Interviewer: How does a small helical binder grip a surface that mixes charged side chains, exposed backbone and small nonpolar patches? That is the problem at this site on a bacterial P-II family nitrogen regulator.

The target is: MELKKVVALVRGSVLEEVEERLRQLGVKGISVSHIKGYGEYTNLFKADRMTAHAKIEIFSEQSAVDEIVTAIIETAHCGIAGDGIVAVQPVDKVYRIRTKALIKPQEW

The starting minibinder is: SDNWSREELLRRAEEMMALSKVDAETYPISRETFEFLLDSLESAYDEYVNSDDPDVLRVARKDMYRLMRQAERLRAAQ

This is the structural model for those sequences.
């Protein structure tokens, strides 16, 4: 079974909607953190020129990745600079801490 | 310290949970989320005031309304 990590950086304004859309897809767990950064858009109001984005991290089997990525992009897309990015990374192993073992294929 | 009876353990746990409930408005989780919403609003505001692109203006204005609603809901829940 091939495992992936999906990492999305999205505008704070769309975070709630992205979370809800992922829940509707049946994504069982996500991690959300609040970040600051710069890129296509720079906050000229702040001295450090950083803009606020949300980072979403999802561990998934490969078969679900395309659907997850599409849902994030379609939900977060505004068509302007600063919309964010979605990246997909390979993951070799995912352990469940409670069981001290690799997460089994059927638990995904 | 770990020799409490069941009744004493539960009473102390309930006292701690009540303190957490009373302090929720001042604790980092709720405050951190509220500050993130305001930081996000500032980012949308900056976009709105510094652009003359109609698409950027439309999106930034929508974002500002959405973020203000989210912040008000969070504040009202506290």

Designer: Its second and third helices face the target. All structures here are computed, and each change's effect is inferred from a predicted interface, not measured.

Interviewer: Take F36->Y. This helix 2 phenylalanine rests against the target's G12, H34, H53 and A54. How does recognition respond?

Designer: Predicted recognition suffers, and no reliable pose emerges. The patch may lack room or a partner for the added hydroxyl.

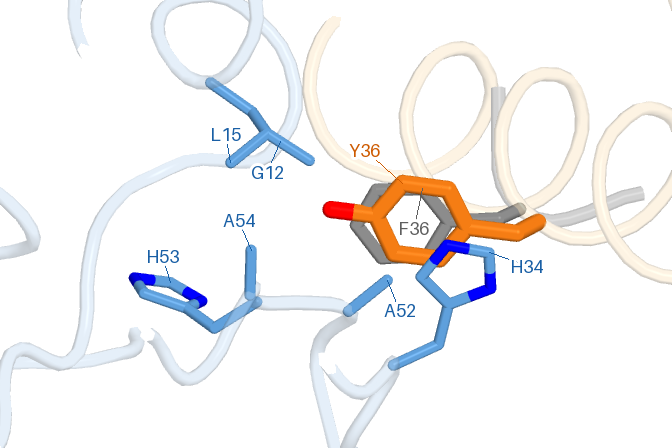
F36->Y near target G12, H34, H53 and A54, with the old side chain gray, the new one orange and the target's residues blue. Only one of the repeated predictions is pictured each time, with dashes for its possible hydrogen bonds; the text goes by what most predictions agree on, which may be fewer bonds.

Interviewer: L37->K replaces a helix 2 leucine with no lasting target contact. How does it compare with the parent sequence?

Designer: It is predicted to bind more tightly, and is carried forward. The lysine forms a salt bridge with target E16, while binder D46 and N50 reach target N43 and F45. Charge pairing may help, as may shedding an exposed leucine.

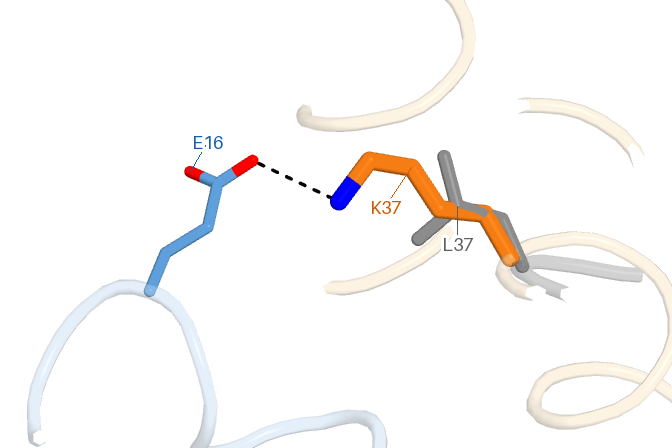
L37->K beside target E16.

Interviewer: D39->Q + Q70->R: the helix 2 aspartate touches target K36, and the helix 3 glutamine meets target E16 and hydrogen-bonds to the S13 backbone. Beneficial, detrimental or neutral?

Designer: Detrimental, as modelled. The arginine adds salt bridges to target E16 and E17, but the new glutamine only grazes K36, and binder S43 and D46 lose hydrogen bonds. Those losses may outweigh the bridges, though neither change is isolated.

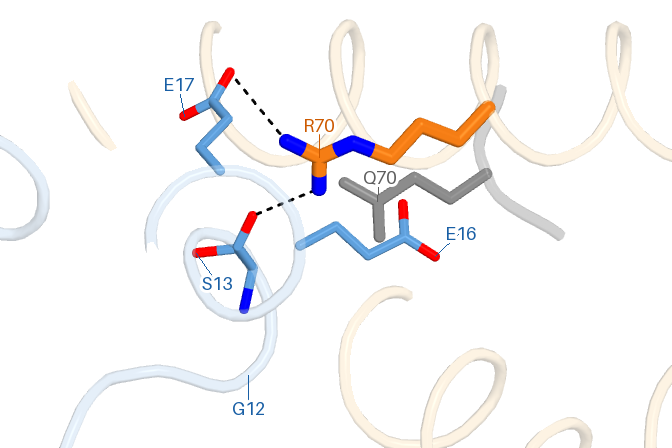
Q70->R with target G12, S13, E16 and E17.

Interviewer: Helix 3's V59 lies against target C78 and I80. True or false: V59->F costs binding.

Designer: False; predicted binding is about the same, so the parent sequence stays. The ring also reaches target R11, but binder D63 and Q70 lose packing, perhaps cancelling the gain.

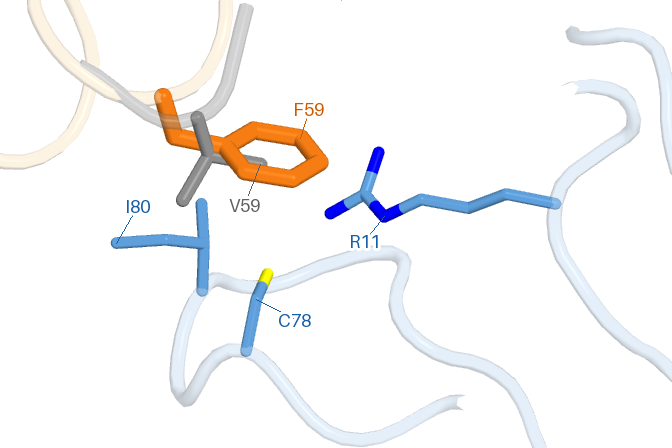
V59->F with target R11, C78 and I80.

Interviewer: What does S43->H do to recognition? This helix 2 serine hydrogen-bonds to the backbone of target A52.

Designer: Recognition is expected to suffer. Histidine leans on target N43 but gives up the backbone bond, and binder E42 and D46 lose contacts. The ring probably fits poorly here.

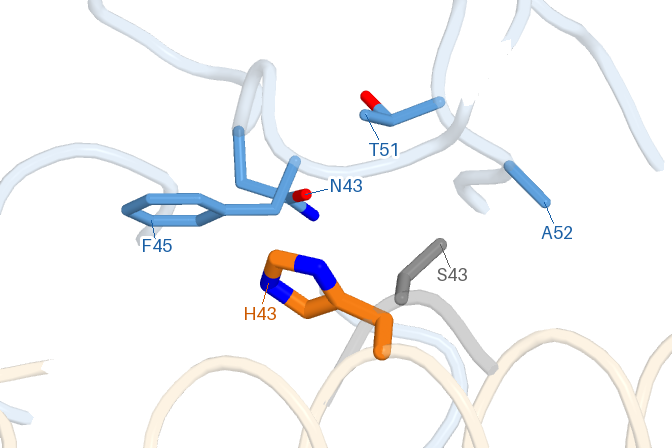
S43->H with target N43, F45, T51 and A52.

Interviewer: Describe K37->H + D63->L. The lysine pairs with target E16, and the helix 3 aspartate hydrogen-bonds to target S13.

Designer: Predicted binding is far weaker, with no dependable pose. Leucine cannot make that hydrogen bond and histidine is mostly uncharged, so either could contribute.

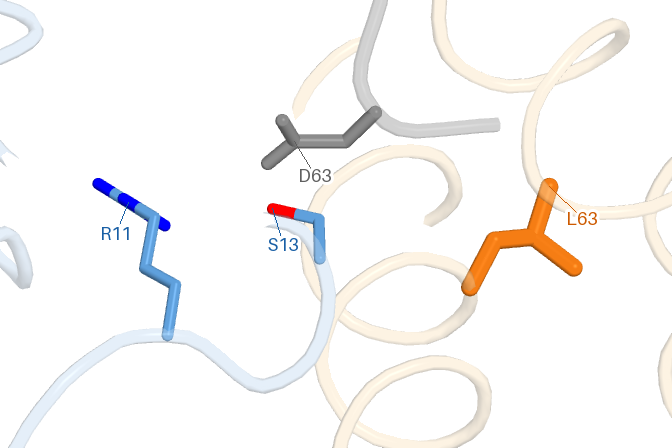
D63->L near target R11 and S13, with the variant laid onto the earlier design's pose.

Interviewer: Choose a label for E32->H + K37->N. In helix 2, the glutamate touches target H34 and the lysine bridges to E16.

Designer: Neutral in the prediction, and not adopted. Histidine only brushes H34 and asparagine finds no stable partner. The lysine's bridge therefore seems dispensable, at least in this combination.

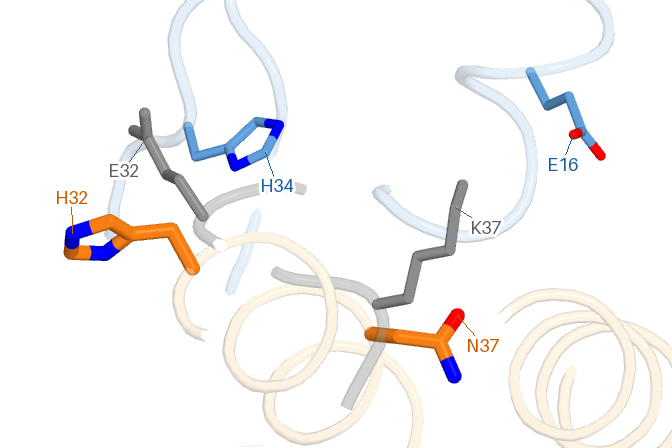
E32->H + K37->N with target E16 and H34.

Interviewer: L19, in helix 1, has no regular contact with the target. True or false: L19->K costs binding.

Designer: False; predicted binding rises greatly, and this becomes the parent sequence. The lysine makes no steady contact either, so the interface doesn't explain it. An effect on the binder's own fold is possible.

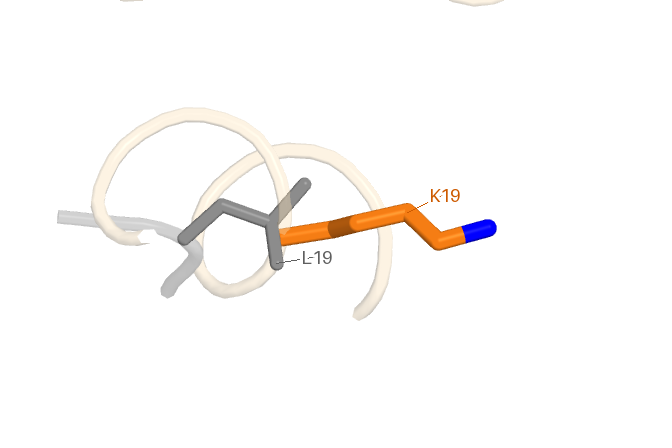
L19->K, with no target residue close enough to draw.

Interviewer: How does V49->S affect recognition? This helix 2 valine has no settled target partner.

Designer: Modelled recognition suffers badly. Serine has no partner either, and the contacts offer no explanation. The valine may support the binder's helical packing.

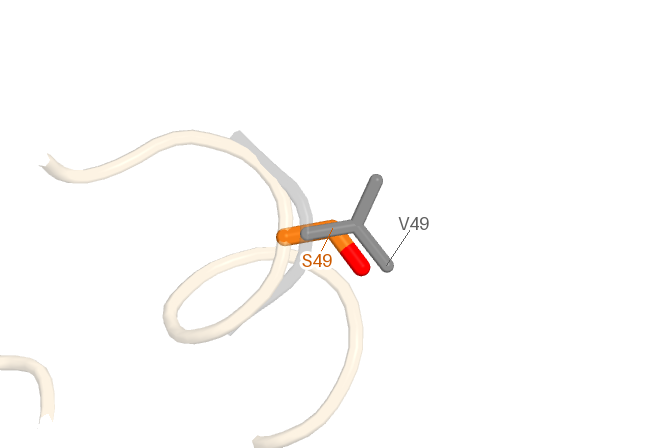
V49->S, with no target residue close enough to draw.

Interviewer: R6->A + M16->Y changes helix 1 residues that make no lasting target contact. How does that variant bind?

Designer: Far more weakly, by prediction. Neither replacement engages the target, though binder E47 loses its packing on target Y41. The bundle may shift, but the responsible change is unclear.

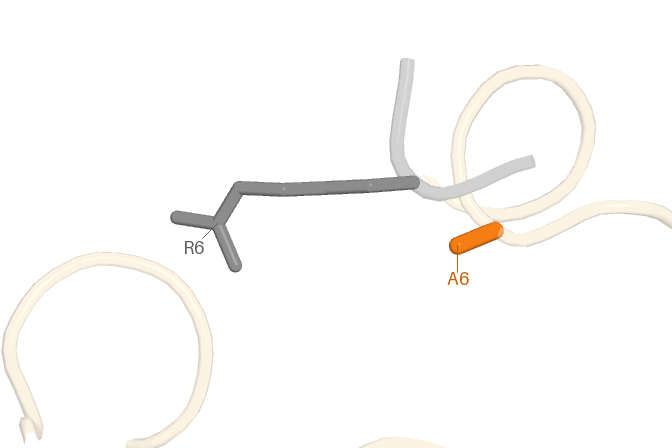
R6->A, with the old binder laid onto the new pose and no target residue close enough to draw.

Interviewer: Which label fits Q70->M? The glutamine bonds to target S13's backbone and rests on E16.

Designer: Strongly detrimental in the model, which finds no convincing pose. Methionine is similar in size but lacks the amide, suggesting that this spot needs a hydrogen-bond donor.

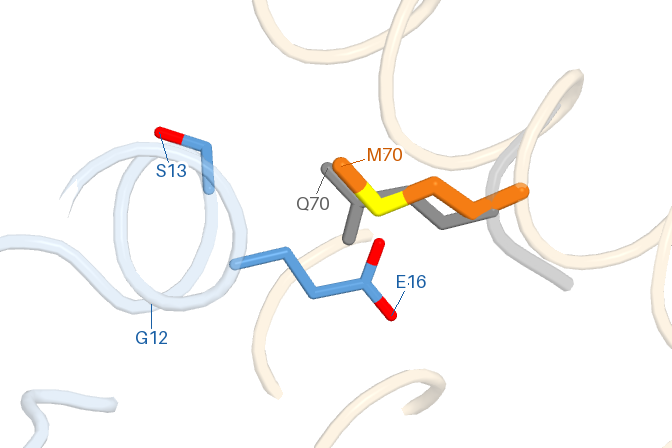
Q70->M near target G12, S13 and E16.

Interviewer: Helix 2's T33 grazes target H34, and V59 sits on target C78 and I80. True or false: T33->E + V59->F costs binding.

Designer: True; much predicted binding is lost. The ring keeps the valine's partners, while the glutamate lands near target E16. Repulsion is plausible, but the ring may share the blame.

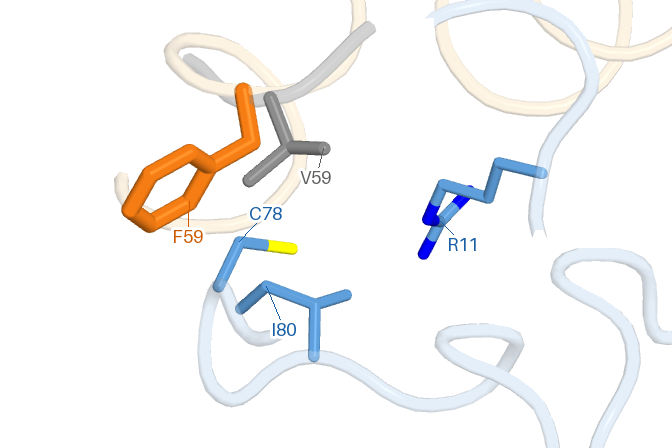
V59->F with target R11, C78 and I80.

Interviewer: And recognition with D46->G + V59->F? The helix 2 aspartate hydrogen-bonds to target N43, and the valine covers C78 and I80.

Designer: It suffers in the prediction, despite some new packing elsewhere. Glycine loses the bond, merely skims target Y41 and F45, and may loosen the helix. The ring still meets C78 and I80, and its share is unknown.

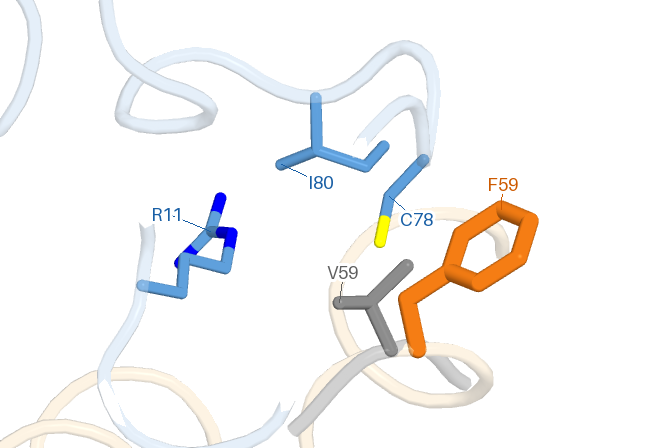
V59->F beside target R11, C78 and I80.

Interviewer: Compare E47->M with the parent sequence. This helix 2 glutamate pairs with target R11 and touches Y41.

Designer: It is expected to bind more weakly. Methionine keeps Y41 but cannot pair with R11, and binder D39 loses its bridge to target K36. The negative charge seems to matter.

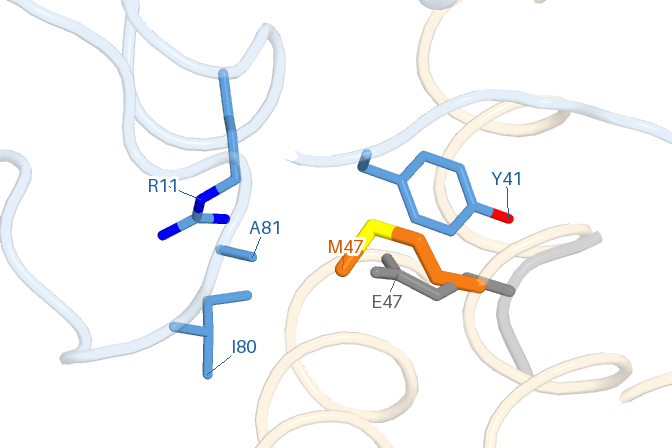
E47->M with target R11, Y41, I80 and A81.

Interviewer: How would you label V59->I, at the valine facing target C78 and I80?

Designer: Strongly detrimental, as computed. Isoleucine touches the same residues, so the contacts don't account for the drop. Its extra bulk may sit awkwardly.

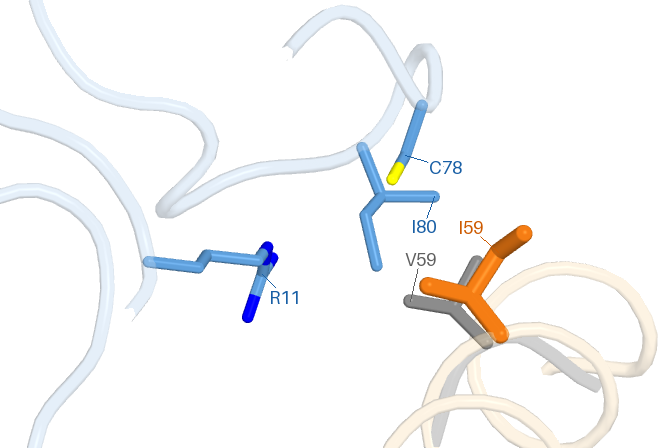
V59->I with target R11, C78 and I80.

Interviewer: D46 bonds to target N43, and helix 3's L67 rests on target S13. True or false: D46->E + L67->D costs binding.

Designer: True, predicted binding falls. The longer glutamate loses N43. The new aspartate and binder S40 hydrogen-bond to S13, but binder D63 no longer does. The trade looks unfavorable, though the changes can't be separated.

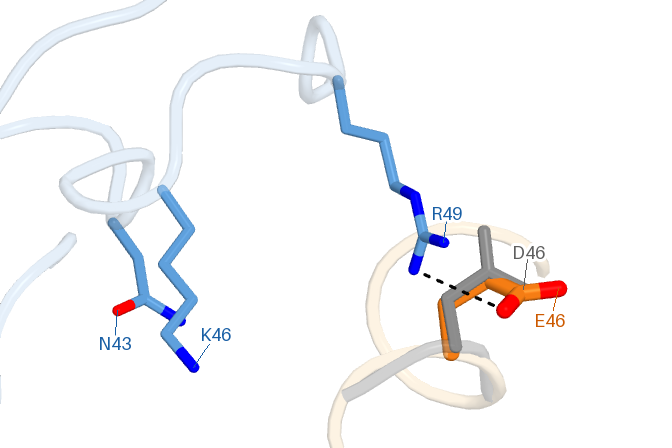
D46->E with target N43, K46 and R49.

Interviewer: What happens to recognition with S5->P + S43->D? Binder S5 is in a loop without steady target contact, and S43 bonds to target A52's backbone.

Designer: Predicted recognition improves, and both changes are kept. The aspartate retains that bond and adds a hydrogen bond to target N43, a salt bridge to K46 and packing on T51. That is the likelier source of the gain, though the proline, still off the interface, may contribute.

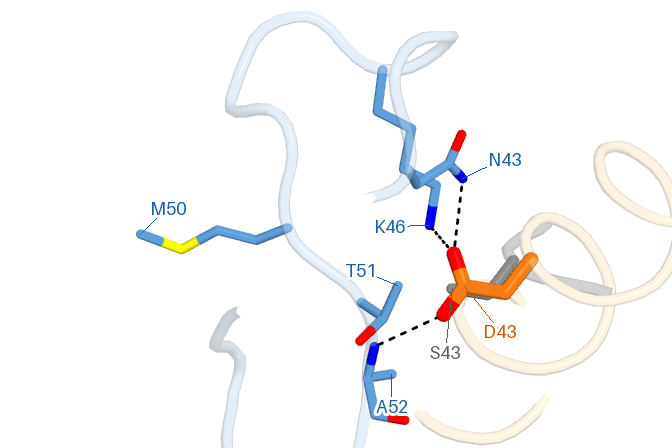
S43->D with target N43, K46, M50, T51 and A52.

Interviewer: On this parent sequence, how does V59->F bind? The valine still touches target C78 and I80.

Designer: Far more weakly, the model predicts. The ring meets target R11, C78 and I80, as it did when it was neutral. The contacts don't explain the difference; tolerance for it apparently depends on the surrounding sequence.

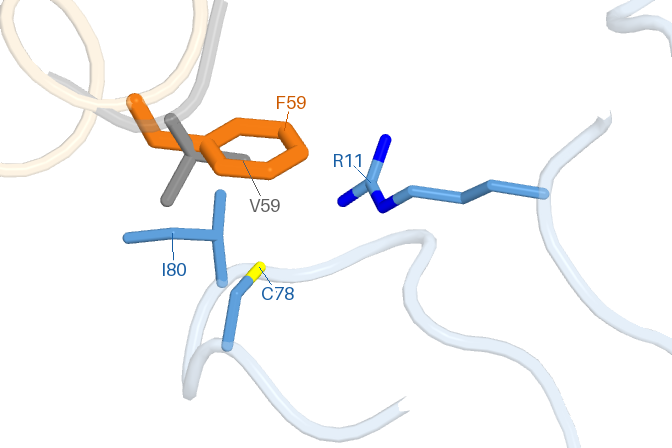
V59->F against target R11, C78 and I80.

Interviewer: Which design comes out best?

Designer: The one carrying S5->P + L19->K + L37->K + S43->D. It is predicted to bind far better than the start, with a confidently modelled interface.

Its sequence is: SDNWPREELLRRAEEMMAKSKVDAETYPISRETFEFKLDSLEDAYDEYVNSDDPDVLRVARKDMYRLMRQAERLRAAQ

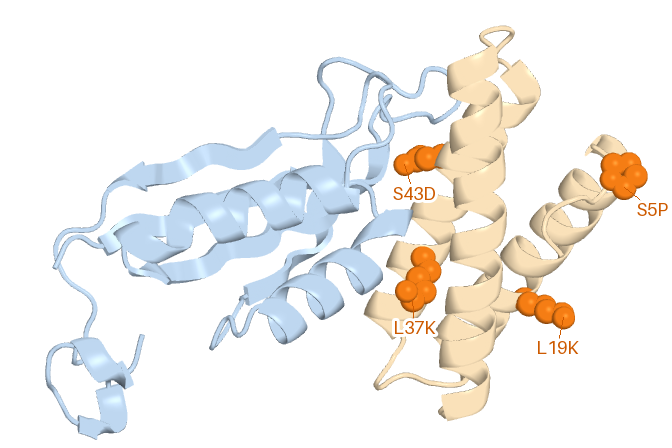
The final complex, with the target pale blue, the binder pale orange and side chains that differ from the start as orange spheres.

Interviewer: So what does this target want from a binder?

Designer: The predictions favor closely fitted nonpolar contacts surrounded by polar partners. That means binder F36 on the target patch around G12, H34 and A54, and compact V59 on target C78 and I80. Along helix 2, they favor acids: D39 facing target K36, D43 facing N43, K46 and the A52 backbone, D46 facing N43, and E47 facing R11. Binder D63 and Q70 supply hydrogen bonds to target S13, while K37 suits target E16 without seeming essential. Away from the interface, binder K19 and V49 are favored.

The predictions disfavor tyrosine at binder position 36, histidine at 43, extra bulk at 59 and methionine at 47 or 70. Less certainly, they also argue against adding an acid near target E16.